Target, a bacterial TIR domain-containing protein: MALFSRRDLINKANSVVQKSFNTKTASKILNESYNAYSPFKSYDIFLSHSYQDAEVILGLKNTLEEKGYEVYVDWIEDRQMSRENVNAQTANQLRNRMKNCRSLFFATSDNSSDSKWMPWELGYYDGYRGKVAILPINNSSYQKDTFEGQEYLGLYNYVIDNYGVLYIKYLNGTSKSFREWVSE

Starting binder, a 66-residue minibinder: MEPKDLSDAELIIYLDEFERVQGRAPTDEEFEEIVREFGEYAEKNPMSFEEFKRRAKEFMKEFGRR

In silico complex, binder last:
């Protein structure tokens, strides 16, 4: 019954940072996880995002992992560097890692900070991977079970939490568990 | 381009289209130039997914003539 809450995700990330005895930032922890990728590990979810805070993404990764999902997050230490610092080796690595995941979630929020490329990014992944869903992050202090504010969300399935189990909610209002959806 | 607008899909599209057109992987220098030049163009010229893919393909063809 609920979208993922930004506040809850940040609180989760703070807990994870505390477990490192506060010696590492959320960004550092994510980068270490990125570097620990194994092609021999089975990943359920490629967690894609557009410029979300490291705390939000770490909290989301940890929340999904506590539910029993293997999650890959593509986190390069400084994604805010100019395009001059992006290279073909890194792009090819990203492509290969995406192919090793069973599905892709695109984490986004209800505001204008989302990438203007989101609609065609999702369309590209849908044509490429076939198992794509939006993971909406609710910035409000009230829980919601629907996501508004962006027209293109009416074009894609989205992820909800139903009593600790991930469900994919379809455009027609029906839903399936993640395990059922990803196996189709 | 704002620092947070670069997306994973954009990087993969550039790699895929270059390989399709040129029959090889780009060098790191070539890829950096593609991201800078075509990425700046695409940022200034909002377009549909189909148009983006078409223009990226055209760019990769011309890039190989340099």

The site was a largely helical surface of the target, where Leu94, Trp117, Trp120 and Tyr124 lay among the charged Arg83, Arg95 and Glu121. The binder's first helix ran across it, flanked by contacts from its second and third helices and N-terminal loop. All structures and effects on binding were predicted from computer-modelled interfaces, not measured.

The first mutant, L11V, came out level with the starting design in the prediction. In the binder's first helix, Leu11 had only grazed the target's Val86 and Ala91. Valine rested against Ala91, and the binder shifted, trading contacts elsewhere for no net gain.

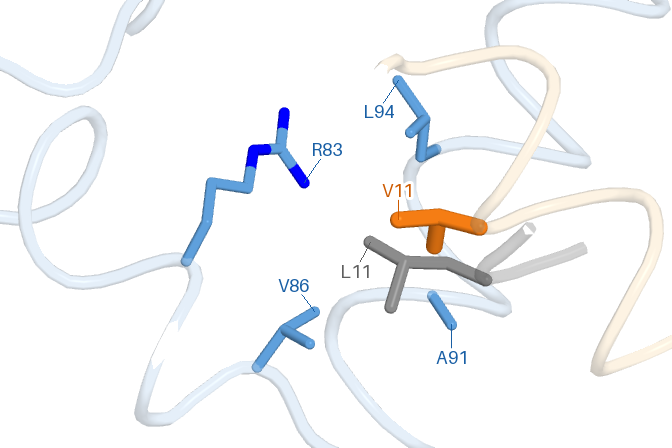
L11V near target Val86 and Ala91, with the old side chain gray, the new one orange and target residues blue. These views use one predicted model apiece and draw its polar contacts as dashes; the discussion ignores those that don't recur across predictions.

E19R came out far behind, with no reliable binding pose. Further along the same helix, Glu19 had formed a salt bridge with the target's Arg95. Arginine probably replaced that attraction with repulsion.

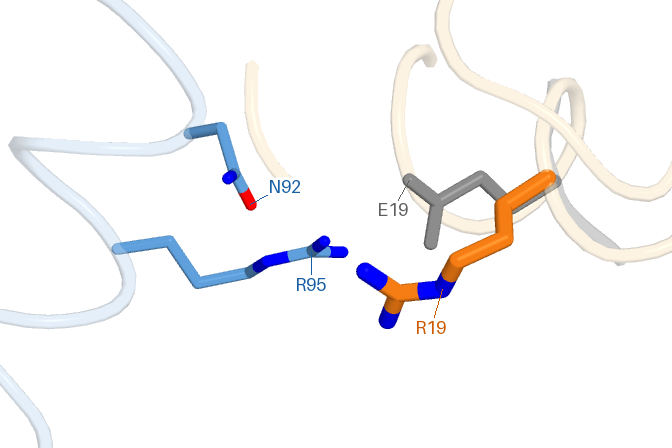
E19R overlaid on the earlier pose, near target Asn92 and Arg95.

E2R+A9I+L11A came out ahead and became the best design so far. Ala9 had packed against the target's Glu121 alone; in a shifted pose, Ile9 also reached Trp117, Trp120 and Tyr124. Position 2 made no stable contact before or after, and position 11 remained marginal. Hydrophobic packing on the aromatic rings was the likeliest benefit, although A9I was not tested alone.

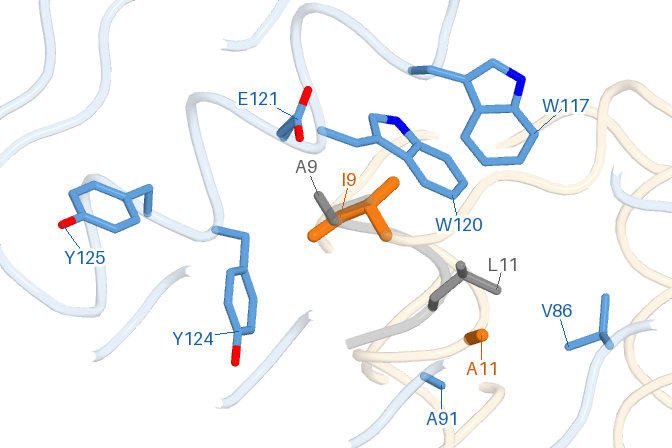
A9I and L11A with target Val86, Ala91, Trp117, Trp120, Glu121 and Tyr124.

The prediction put I9F+D16Y far behind, and no dependable pose emerged. Phenylalanine may have been too bulky for the space Ile9 filled, while tyrosine removed the carboxylate through which Asp16 bound the target's Arg95 and Tyr124. Either could have been responsible.

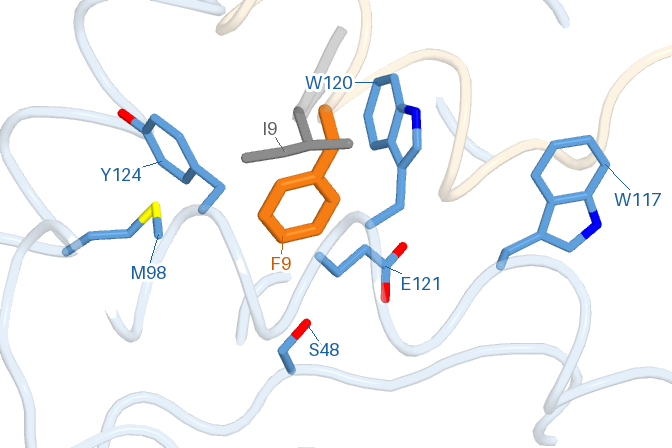
I9F among target Trp117, Trp120, Glu121 and Tyr124.

A11N+E19D finished about even with the best design so far and was not kept. Asn11 only brushed the target's Ala91, and the shorter Asp19 lost the salt bridge to Arg95. As the pose shifted, the binder's Asp16 gained a bridge to the target's Lys99, which may have compensated. The bridge from position 19 thus appeared dispensable here.

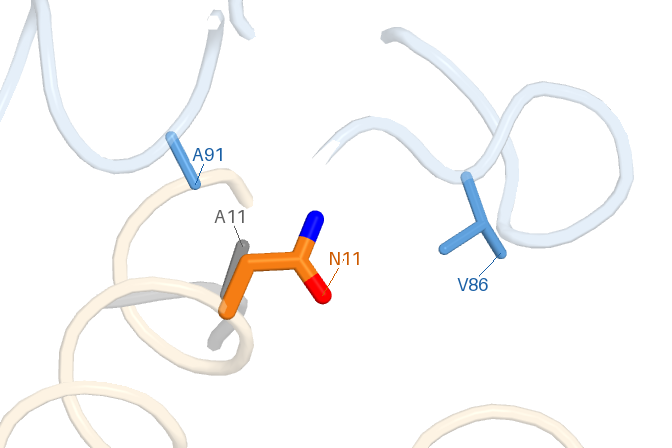
A11N beside target Val86 and Ala91.

D5L came out behind. In the binder's N-terminal loop, Asp5 had made glancing contact with the target's Trp117, and leucine made equally little with its Tyr51. These contacts did not explain the setback.

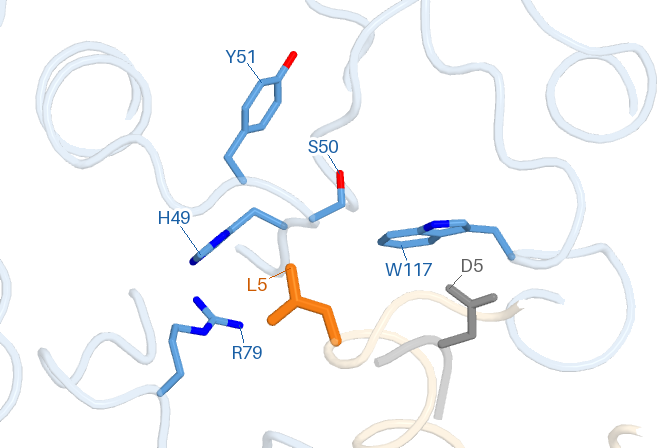
D5L near target Tyr51 and Trp117, with the old binder overlaid on the new pose.

With K4F+I12W+F31H, the binder fell far behind and could not be placed reliably. Lys4 had held no stable contact, but Ile12 had packed against the target's Leu94, Arg95 and Tyr124, and Phe31, in the second helix, against Val86, Asn87 and Ala88. Crowding by tryptophan and poorer packing by the more polar histidine were both plausible causes.

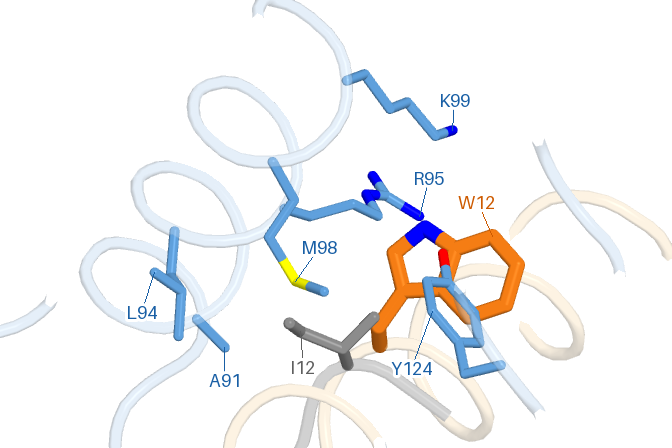
I12W overlaid on the earlier pose, among target Leu94, Arg95 and Tyr124.

I9V+L15A+E19Q also came out far behind, without a convincing pose. Valine shortened the side chain lying against the target's aromatic residues, alanine removed most of Leu15's surface for packing on Ala88, Ala91, Asn92 and Arg95, and glutamine neutralized a partner of Arg95. The separate costs could not be resolved.

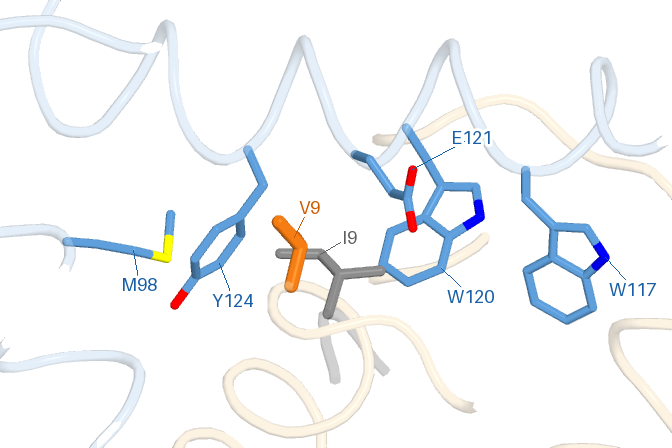
I9V among target Trp117, Trp120, Glu121 and Tyr124.

P3L+F31L+G39R landed far behind in the prediction. The binder took a different pose, in which Leu31 had none of Phe31's packing on the target's Val86, Asn87 and Ala88. Position 3 stayed peripheral, and Arg39 lost Gly39's faint contact with the target's Arg83. Both second-helix edits were suspects.

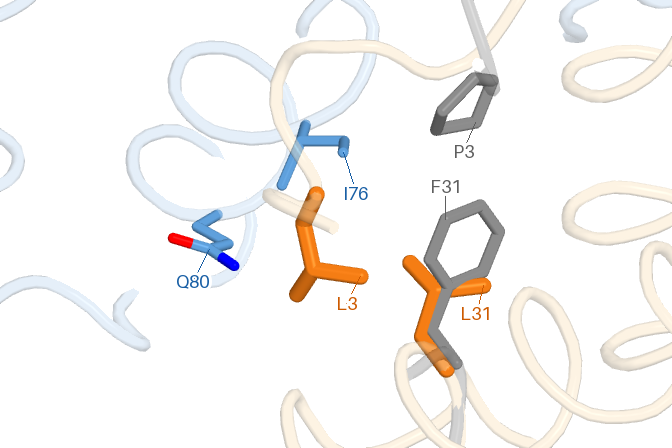
P3L and F31L with target Ile76 and Gln80, the old binder overlaid on the new pose.

E10Q came out ahead and was carried forward. Glu10 had formed a salt bridge with the target's Arg83 and packed on Trp117. Glutamine gave up the bridge, kept Trp117, added packing on Trp120 and Glu121, and hydrogen-bonded to Glu121. A neutral amide, able to donate a hydrogen bond, probably suited this acidic neighbor better than another carboxylate.

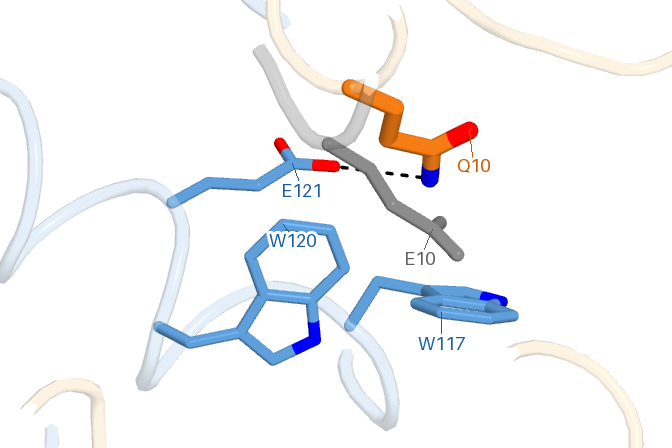
E10Q with target Trp117, Trp120 and Glu121, the old binder overlaid on the new pose.

L15K+E19D left the binder far behind, with no settled pose. Since an earlier mutant had tolerated Asp19, suspicion fell on Lys15. It put a positive charge where leucine had packed against the target's Ala88, Ala91, Asn92 and the likewise positive Arg95.

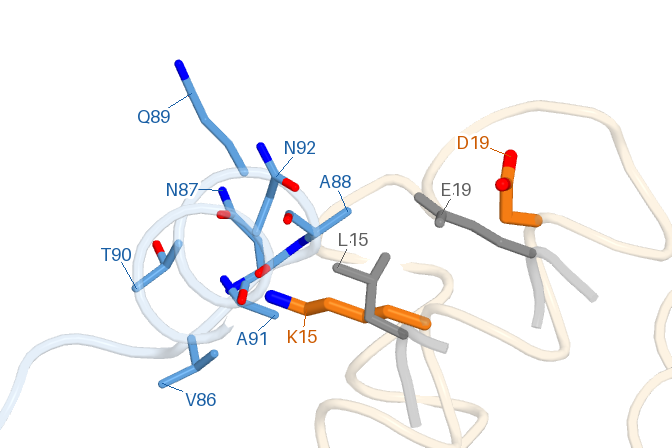
L15K and E19D overlaid on the earlier pose, with target Ala88, Ala91 and Asn92.

A11S+L15K+P26L came out far behind as well, and its placement was uncertain. Ala11 had been marginal, whereas Leu15 and the loop residue Pro26 had both packed on the target's Ala88. The recurrence of Lys15 strengthened the case against it without isolating it.

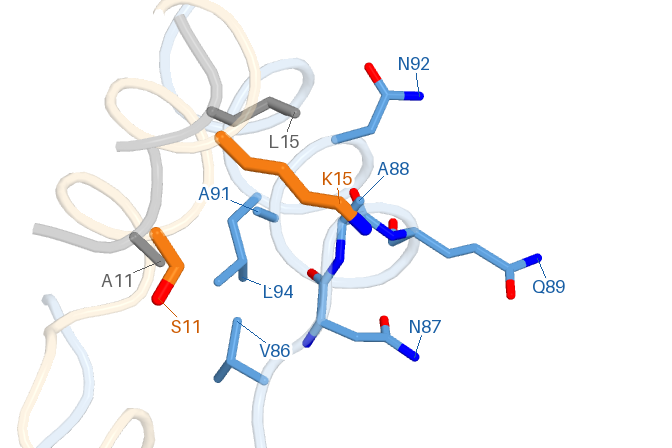
L15K and A11S overlaid on the earlier pose, with target Val86, Ala88, Ala91 and Asn92.

The prediction placed G39M far behind. In the second helix, Gly39 had scarcely reached the target's Trp117. Methionine packed against it, but the binder's Leu15 lost contact with the target's Ala88, suggesting that bulk here disturbed the fit elsewhere.

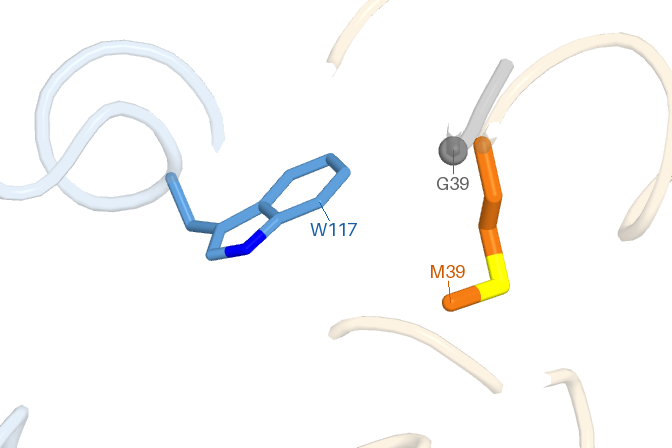
G39M beside target Trp117.

I12F came out far behind. Phenylalanine kept Ile12's contacts with the target's Arg95, Met98 and Tyr124 and reached Tyr125 and Tyr128, but lost Leu94. Despite some gains nearby, the binder's Ile9, Gln10 and Leu15 lost the target's Tyr124, Trp120 and Ala88, respectively. The ring seemingly unseated its neighbors along the helix.

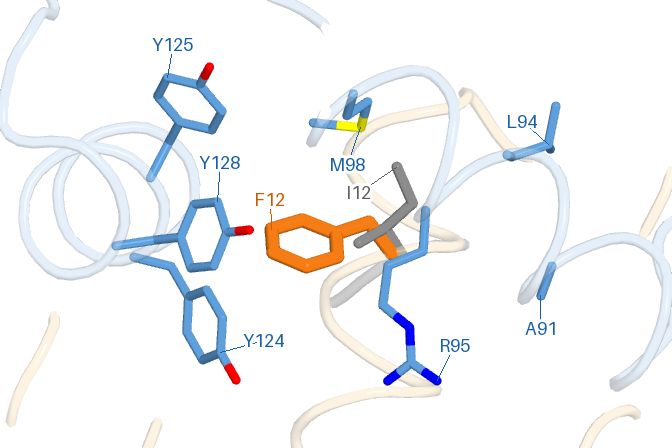
I12F with target Leu94, Arg95, Met98, Tyr124, Tyr125 and Tyr128.

D5Y+Y14I+G39Y trailed by a wide margin. Tyr5 packed on the target's Arg83 and removed a charge near its Glu77, but Ile14 lost Tyr14's packing on Trp120, and Tyr39 only skimmed Trp117. In the shifted pose, the binder's Ile9 and Leu15 again lost the target's Tyr124 and Ala88. No single edit could be blamed.

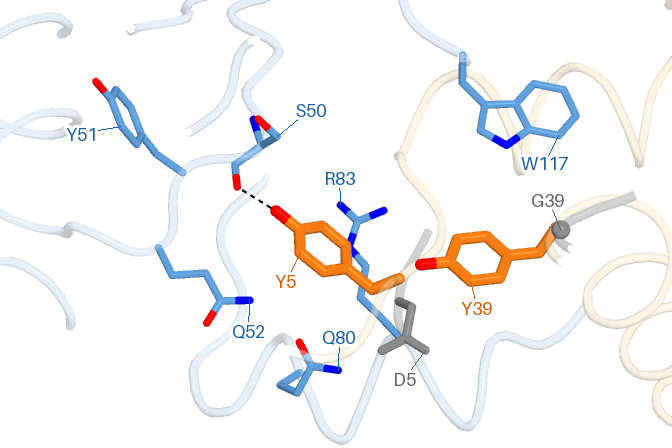
D5Y and G39Y with target Arg83 and Trp117, the old binder overlaid on the new pose.

D16E came out behind in the prediction. Glutamate preserved both Asp16's salt bridge to the target's Arg95 and its hydrogen bond to Tyr124, so lost contacts were not the explanation. The longer, more flexible side chain may have been costlier to hold in place.

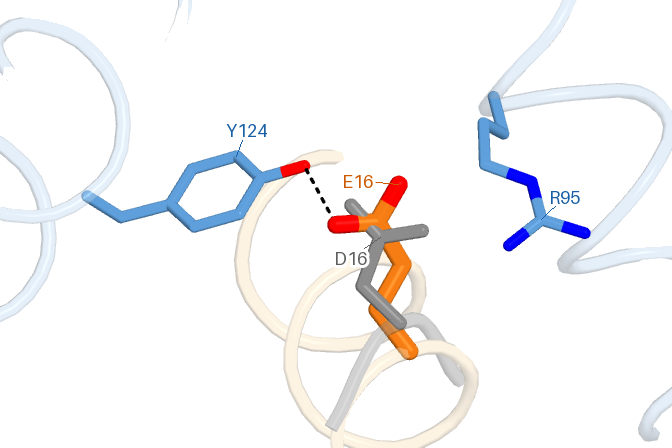
D16E with target Arg95 and Tyr124.

K4F+D5E came out ahead and became the best design so far. Asp5 had sat near the like-charged Glu77 of the target; in a shifted pose, Glu5 formed a salt bridge with Arg83. Phe4 lost Lys4's packing on the target's Asn85 and made no lasting contact. Better charge pairing was the likely gain, though the edits were not separated.

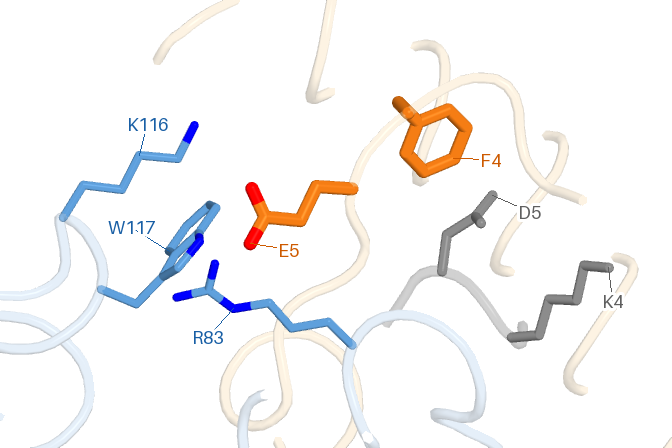
D5E and K4F with target Arg83, Lys116 and Trp117, the old binder overlaid on the new pose.

For L6M, the prediction came out far behind. Methionine packed on the target's Val86, as leucine had, but the pose shifted. The binder's Ile9 lost the target's Trp117 and Trp120, and its Asp8 lay close to the target's like-charged Asp74. The branched leucine may have held the loop in a more favorable position.

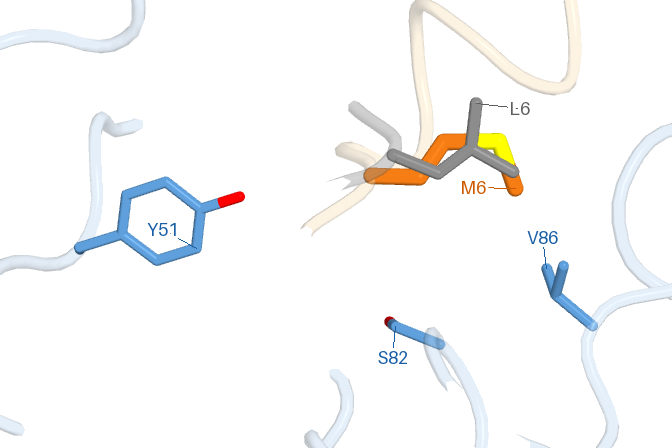
L6M near target Ser82 and Val86, with the old binder overlaid on the new pose.

The best design overall carried E2R+K4F+D5E+A9I+E10Q+L11A. It came out far ahead of the start in the prediction, with a confidently modelled interface.

Final binder: MRPFELSDIQAIIYLDEFERVQGRAPTDEEFEEIVREFGEYAEKNPMSFEEFKRRAKEFMKEFGRR

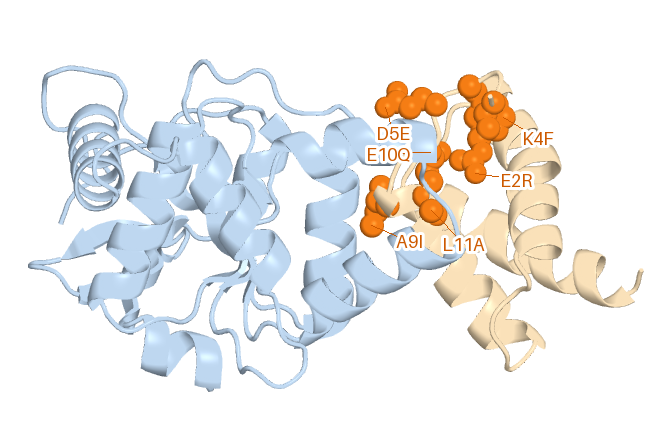
The final complex, with the target pale blue, the binder pale orange and side chains differing from the start shown as orange spheres.

Against this target, the predictions favored a first helix with medium-sized, branched hydrophobic side chains: Ile9 against the target's Trp117, Trp120 and Tyr124, Ile12 against Leu94 and Arg95, and Leu15 against Ala88 and Ala91. The binder's Leu6 and Phe31 covered the target's Val86–Ala88 stretch, while its Phe49 and Phe52, never varied, packed on Trp120. Position 11 tolerated several side chains.

The favored polar residues matched the local charge. The binder's Asp16 and, less critically, Glu19 paired with the target's Arg95, and Glu5 with Arg83. Neutral glutamine was preferred to glutamate at position 10, although its hydrogen bond to the target's Glu121 did not persist in the final model. The predictions argued against aromatic bulk at binder position 12, large replacements for Gly39, positive charge at position 19 and probably 15, and even the conservative edits D16E and L6M.